Interviewer: The target is a cyclase family protein, with this sequence: MKIIDLSQELYDQMPVYPGDPEVIIKEIHTLDKEGWNLRSMAFTTHIGTHVNVPYHMVKGGKKLDKFALDNFFGKAELYKEGMKFYRNKGVIFSSCNIDKKIANDLIKFPPKFIGLSEKFEFDITLEKLLLEKGIISFENLTNADILPSEFTYYGVPLNIKESDGSPVRAFAIV

The starting minibinder is: MRVRVFYNGHELPVAEGAKYLRRYIRYQLKDPELEALIKRYADDPERLLIEVAESLDRRGLELPAAAKITIVLVES

Folding the sequences together gives this model.
């Protein structure tokens, strides 16, 4: 079994979307003082490698805790121009942005989920259209360029009640 | 010429740094010259970072501290 970790590190003052609150991760207890190490964390639901659900951009959209857990993992394929999409498989984009043509194809033939490499970013208008169709998306996947054509993907979120998304530990079993 | 990019003092890969720079310029900063550079170098993150740094230097400007982004040009 070979595992590819697709997750960015989360760290104090890491990059965030402009205007969003800063990520704060601080050591608050140490072995010498309290007898254990402990950190506090403050961050938004869309930092680093994370998942987007419809509630993020769609009025009345489905919230994170309403998705059954098996929506966040499964068989997946690396995107290649002209490929067909299947409802029971995810698709990971490692080499291109999702343009209007690709977004229209995804809306016409929705995959189980989509993922986008950290090298790229969603067009805001197209991201909203995909979420309106109910297609969940994983964002800021690192190491996506070394994925094979087929793999099993995992991007399990924190179980955050009524959320619009969550950081995930994303990885592939190849 | 080479370029390095930092966010809050943490060095980022060039493509990732360019992504956050584009977001800041697009949504927080009103600068027509930098906005034009984003369009011109959409597929070249290294060149974009270099051109933004040079545009600011020519005009005697710096990115606002709120951007938290530092671009360092390294001569070869």
């Amino acid at each position: 079994m070979k595992i590819i970790d697709l997750s960015q590190e989360l760290y104090d003052q890491m990059p965030v979307y402009p205007g969003d609150p800063e990520v704060i991760i601080k050591e608050i207890h140490t072995l010498d003082k309290e007898g254990w190490n402990l950190r506090s964390m403050a961050f938004t639901t869309h930092i680093g490698t994370h998942v987007n659900v419809p509630y993020h951009m769609v009025k009345g959209g489905k919230k994170l805790d309403k998705f059954a857990l098996d929506n966040f993992f499964g068989k997946a394929e690396l995107y290649k121009e002209g490929m067909k999409f299947y409802r029971n498989k995810g698709v990971i984009f490692s080499s291109c942005n999702i343009d209007k043509k690709i977004a229209n194809d995804l809306i016409k033939f929705p995959p189980k989920f989509i993922g986008l490499s950290e090298k790229f970013e969603f067009d805001i208008t197209l991201e909203k259209l995909l979420l309106e169709k109910g297609i969940i998306s994983f964002e800021n996947l690192t190491n996506a360029d070394i994925l094979p054509s087929e793999f099993t993907y995992y991007g399990v979120p924190l179980n955050i009640k009524e959320s619009d998304g969550s950081p995930v530990r994303a990885f592939a079993i190849v | 010429m080479r370029v390095r990019v930092f966010y809050n003092g943490h060095e980022l890969p060039v493509a990732e740094g360019a992504k956050y720079l584009r977001r800041y310029i697009r949504y927080q900063l009103k600068d027509p010259e930098l906005e034009a550079l984003i369009k011109r170098y959409a597929d070249d993150p290294e060149r974009l970072l270099i051109e933004v740094a040079e545009s600011l230097d020519r005009r005697g400007l710096e990115l606002p501290a709120a951007a938290k982004i530092t671009i360092v040009l390294v001569e070869s």

Designer: Every structure and outcome here reflects a computed prediction of the interface, not a lab measurement.

Interviewer: Would N8W in the binder count as an affinity-maturing swap?

Designer: No, it erodes predicted affinity. The binder's Asn8 sits in a loop, resting against target Gln13 and hydrogen bonding to its backbone. Tryptophan may be too bulky to take over that role, but this candidate has no reliable pose, so its contacts are unknown. The starting design remains the incumbent.

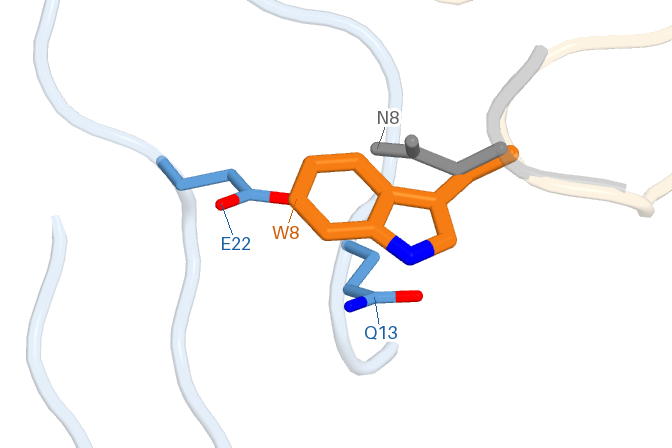
N8W laid onto the incumbent's pose, with the old side chain gray, the new one orange, and target Gln13 and Glu22 blue. These views use one predicted model apiece and draw its polar contacts as dashes; the text counts only contacts that most of the models share.

Interviewer: Can I order Y7S without worrying about losing binding?

Designer: No, binding is expected to drop. Tyr7, on the binder's first strand, lies against target Met14 and Pro15. Serine is probably too small and polar to cover that hydrophobic patch, though the candidate cannot be placed with confidence. Tyrosine stays.

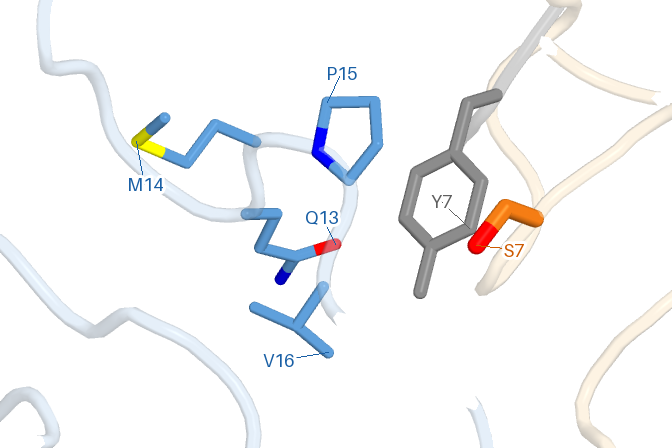
Y7S beside target Gln13, Met14, Pro15 and Val16.

Interviewer: Does Y7G strengthen the binder's hold on the target?

Designer: No, modelled binding gets weaker. Glycine leaves no side chain to meet target Met14 and Pro15, and it can also loosen a strand. Either could matter, but the pose is again uncertain. The incumbent stands.

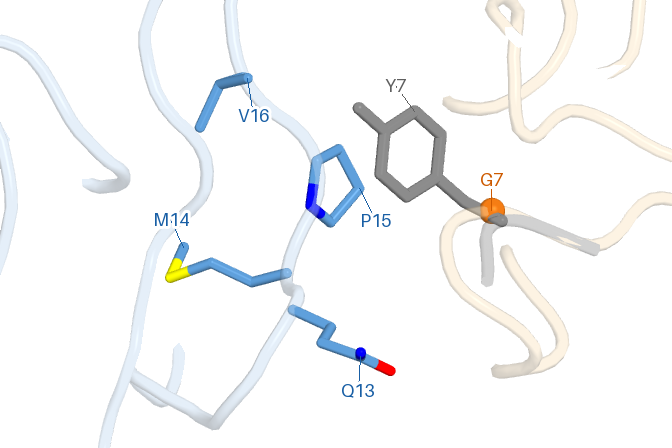
Y7G laid onto the incumbent's pose, near target Met14 and Pro15.

Interviewer: Would K19R be a step backward?

Designer: Yes, predicted binding worsens. Lys19, on the binder's first helix, hydrogen bonds to target Asn140 and the backbone of target Glu118, and leans on target Glu121. Arginine keeps the charge, so its broader tip may be a poorer fit. With no dependable pose, that is only an inference. Lysine stays.

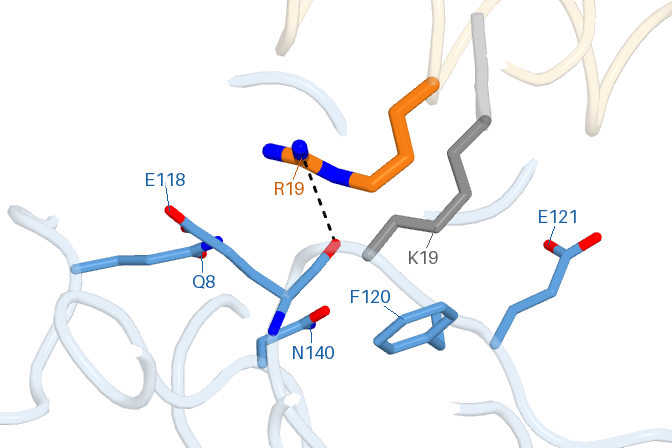
K19R among target Glu118, Phe120, Glu121 and Asn140.

Interviewer: Tell me whether the R23M candidate gains or loses affinity.

Designer: It gains a great deal of predicted affinity and becomes the incumbent. Arg23, on the binder's first helix, touches target Tyr17 and Pro18 and forms salt bridges with target Glu121 and Glu139. Methionine gives up the bridges but lies against target Tyr17, Pro18 and Glu121. A flexible, nonpolar side chain may suit the tyrosine and proline rings better than a charge that must shed water.

Nearby, binder Lys19 gains packing and a backbone hydrogen bond with target Phe120, and binder Arg22 bonds to the backbone of target Lys119. Binder His10 and Glu16 lose their hydrogen bonds to target Asp12 and Gln8 respectively, and Glu16 is no longer close to the like charge of target Glu118.

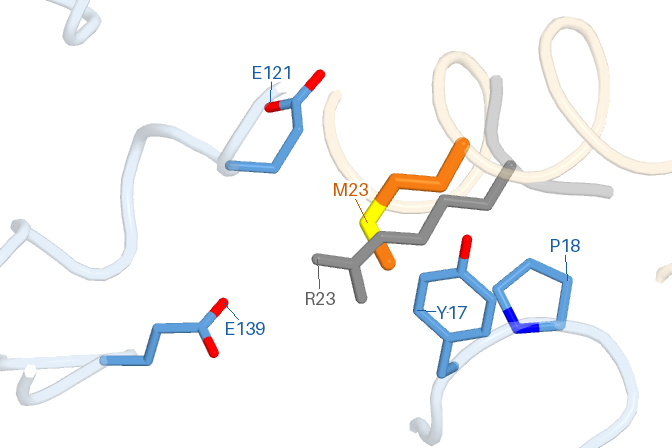
R23M with target Tyr17, Pro18, Glu121 and Glu139.

Interviewer: What happens to binding if we go with Q28M?

Designer: Nothing really; the prediction is roughly unchanged. Gln28, further along the same binder helix, touches target Pro18 and hydrogen bonds to its backbone. Methionine keeps the touch without the bond, and binder Asn8 loses a hydrogen bond to target Glu22. Those bonds seem to count for little, and the swap is not kept.

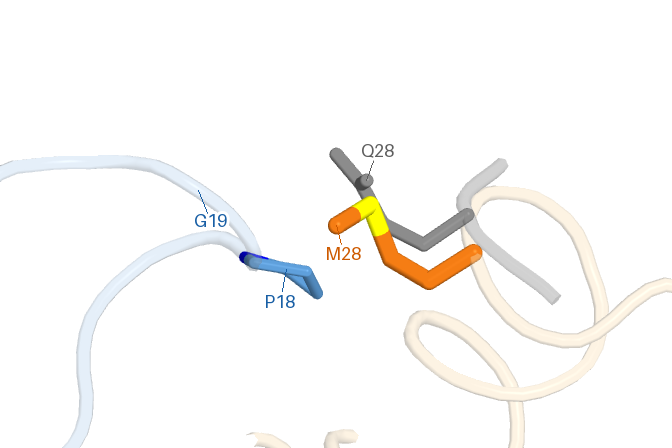
Q28M next to target Pro18 and Gly19.

Interviewer: Would Y27V be considered affinity-maturing?

Designer: Yes, it is predicted to mature affinity. The binder's Tyr27, also on the first helix, reaches target Ile124 and hydrogen bonds to its backbone. Valine instead settles against target Tyr17 and Pro18, while binder Gln28 loses its hold on that proline. Adding nonpolar cover to the rings that binder Met23 already touches may be worth more than the longer reach. The incumbent now carries R23M and Y27V.

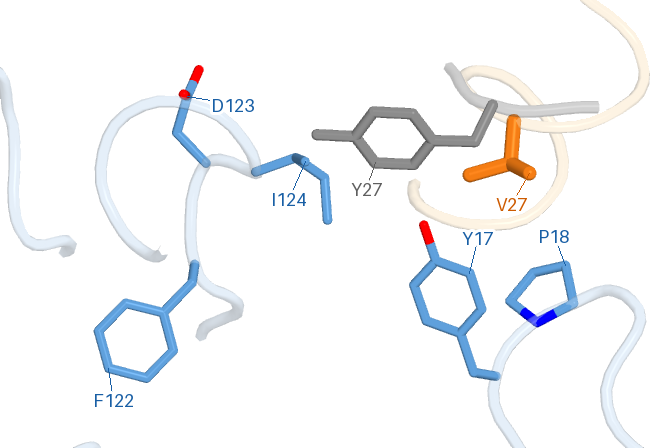
Y27V with target Tyr17, Pro18 and Ile124.

Interviewer: Can I order M23R on that incumbent without risking binding?

Designer: No, binding is expected to drop sharply. Arginine still meets target Tyr17 and Pro18 and restores the salt bridge to target Glu121, but binder Arg22 loses its bond to the backbone of target Lys119. The bridge apparently cannot repay the cost of arginine here, so methionine stays.

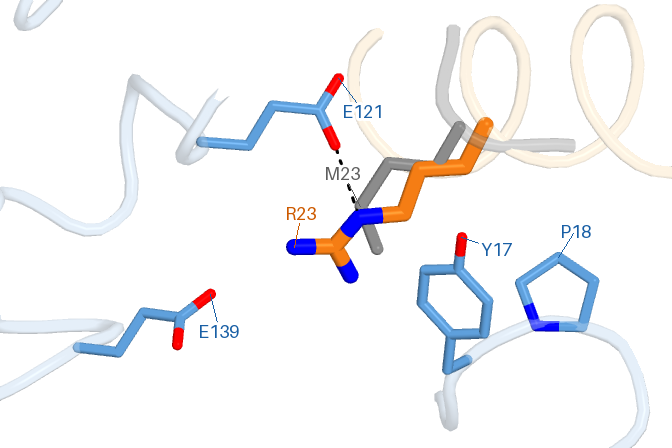
M23R beside target Tyr17, Pro18, Glu121 and Glu139.

Interviewer: Does K19F tighten the binder's grip?

Designer: No, computed binding gets far weaker. Binder Lys19 donates hydrogen bonds to the target's Asn140 and its Glu118 and Phe120 backbone. Phenylalanine lies along target Lys119, Phe120 and Glu121 but has no donor on its ring. Binder Arg22 also loses its backbone bond, and binder Met23 its contact with target Glu121. Packing alone seems a poor substitute for this polar network, and the swap is dropped.

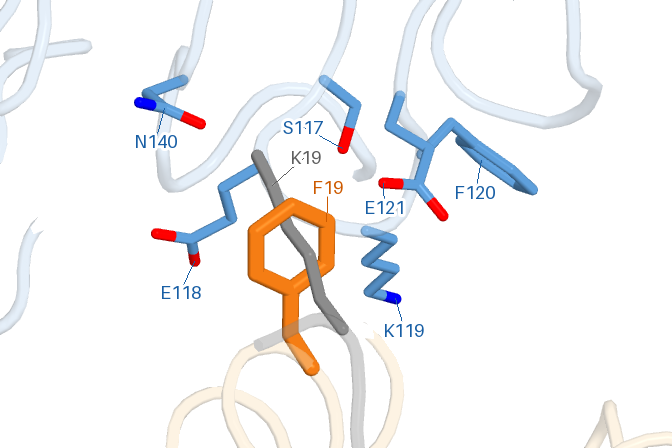
K19F among target Glu118, Lys119, Phe120, Glu121 and Asn140.

Interviewer: Would Q28V set this binder back?

Designer: No, the prediction is more like standing still. In this incumbent, Gln28 only grazes target Pro18 and Gly19, and valine just brushes the proline. There is probably little to lose, and glutamine stays.

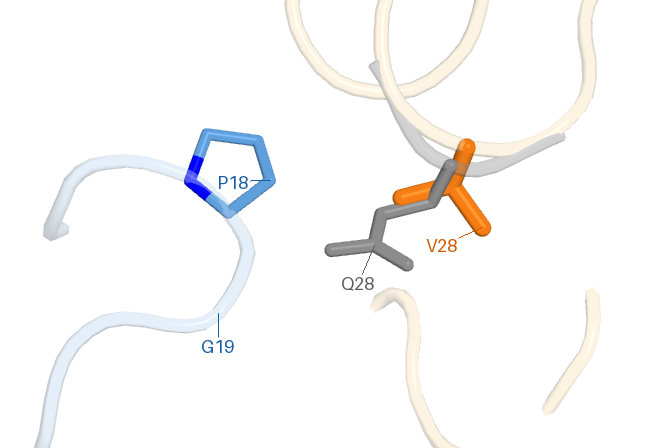
Q28V near target Pro18 and Gly19.

Interviewer: Tell me whether E16V gains or loses affinity for the target.

Designer: It gains predicted affinity. Glu16, early in the binder's first helix, holds its negative charge close to target Glu118. Valine removes that charge and nestles against the same residue. Binder Ala15 also comes to touch target Lys119, and binder Lys19 adds packing against target Glu118. Less repulsion and a closer fit may both contribute. E16V joins the incumbent.

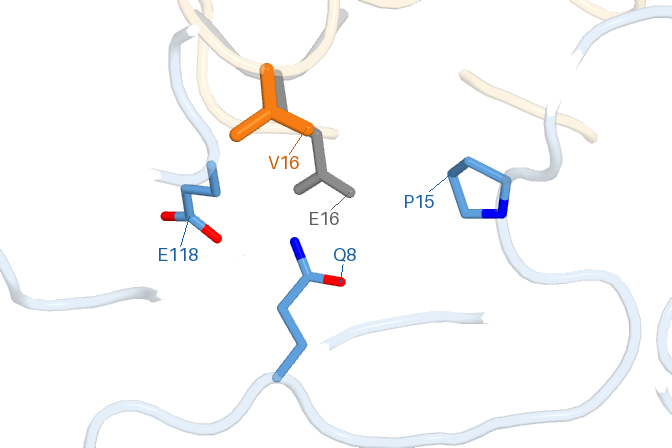
E16V with target Gln8, Pro15 and Glu118.

Interviewer: What happens if we go with Y7M?

Designer: Modelled binding gets weaker. Binder Tyr7 spans target Met14 and Pro15, whereas methionine reaches only the proline. Binder His10 gains a bond to the backbone of target Asp12, but binder Lys19 loses its bond to target Phe120. The broad ring seems to offer something that hydrophobicity alone does not, so tyrosine stays.

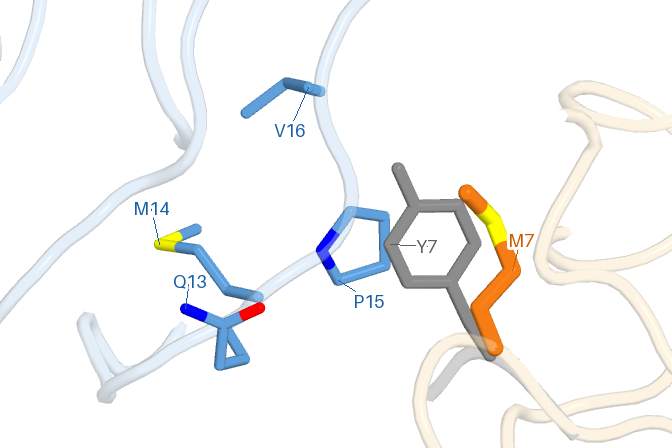
Y7M beside target Met14 and Pro15.

Interviewer: Would Q28L mature affinity?

Designer: No, predicted affinity stays flat. Leucine rests against target Pro18, which binder Gln28 only skims, yet the added contact brings no clear benefit. This position probably lies at the rim of the interface. The incumbent is unchanged.

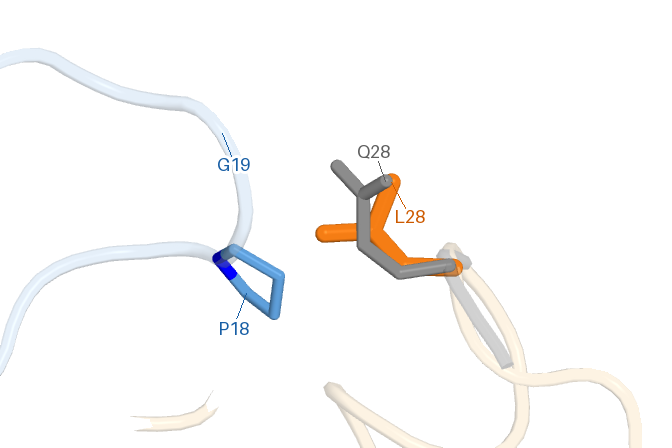
Q28L alongside target Pro18 and Gly19.

Interviewer: Can I order K19D and count on keeping binding?

Designer: No, predicted binding falls steeply. Aspartate cannot donate the hydrogen bonds that binder Lys19 makes, and it would bring a negative charge near target Glu118 and Glu121. That is a plausible cause, though no trustworthy pose emerges to confirm it. Lysine is retained.

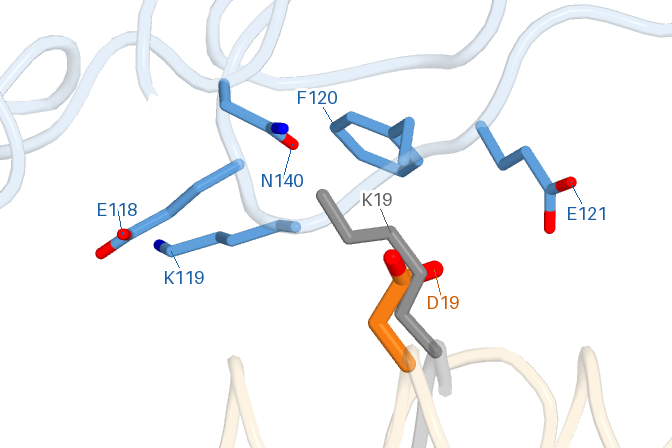
K19D among target Glu118, Phe120, Glu121 and Asn140.

Interviewer: Does M23R strengthen binding now that the binder has Val16?

Designer: No, computed binding again gets far weaker. Arginine forms its salt bridge with target Glu121, but binder Lys19 loses packing against target Glu118 and Phe120, and binder Arg22 loses its bond to target Lys119. In both backgrounds, arginine appears to unsettle its neighbours. The incumbent keeps methionine.

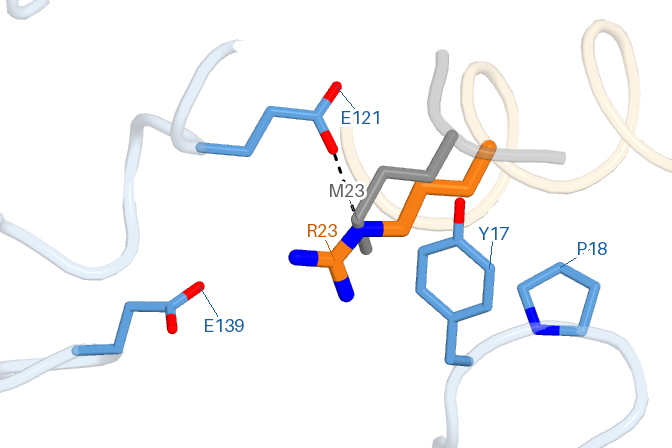
M23R with target Tyr17, Pro18, Glu121 and Glu139.

Interviewer: Would H10I be a step backward?

Designer: No, predicted binding stands about still. His10, in a binder loop, lies against target Tyr11, and isoleucine does the same. That contact apparently does not require histidine's ring, but the swap offers no advantage and is not kept.

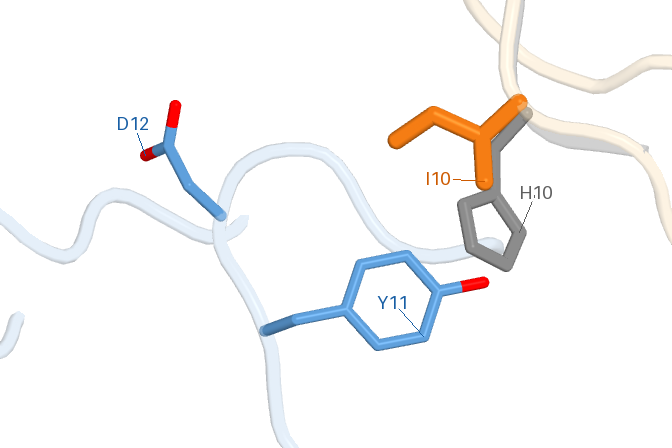
H10I near target Tyr11 and Asp12.

Interviewer: Which candidate comes out best overall?

Designer: The one carrying E16V, R23M and Y27V. It is predicted to bind far better than the start, with a confidently modelled interface. Its sequence is: MRVRVFYNGHELPVAVGAKYLRMYIRVQLKDPELEALIKRYADDPERLLIEVAESLDRRGLELPAAAKITIVLVES

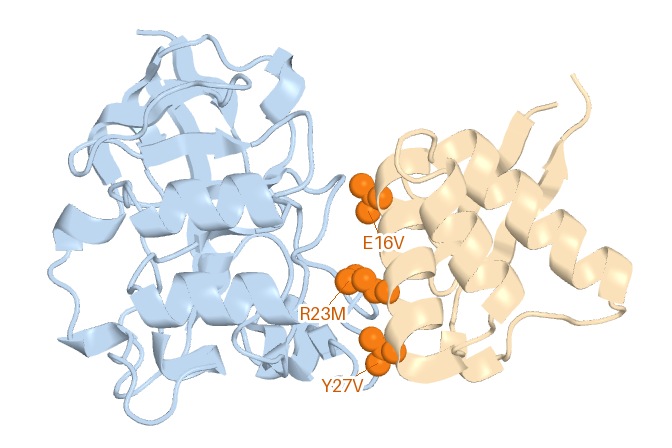
The whole complex, with the target pale blue, the binder pale orange, and the E16V, R23M and Y27V side chains as orange spheres.

Interviewer: So what does this target want from a binder?

Designer: The predictions favor nonpolar cover for the target loop from Met14 to Pro18. The binder supplies it with an aromatic Tyr7, methionine at 23 and a compact valine at 27. Its Leu12, Tyr20 and Tyr24 also touch that loop, though no swap tests them.

On the target loop from Glu118 to Glu121, they favor binder Lys19 as a hydrogen bond donor, with an uncharged Val16 beside it. Binder Arg22 and Arg26, also untested, form salt bridges with target Glu121. Elsewhere in the binder, position 8 prefers asparagine to tryptophan, while 10 and 28 tolerate the swaps tried.

The things to avoid in the binder are losing the ring at 7, glutamate at 16, and arginine, phenylalanine or aspartate at 19. Arginine at 23 is also disfavored, even though it makes a salt bridge.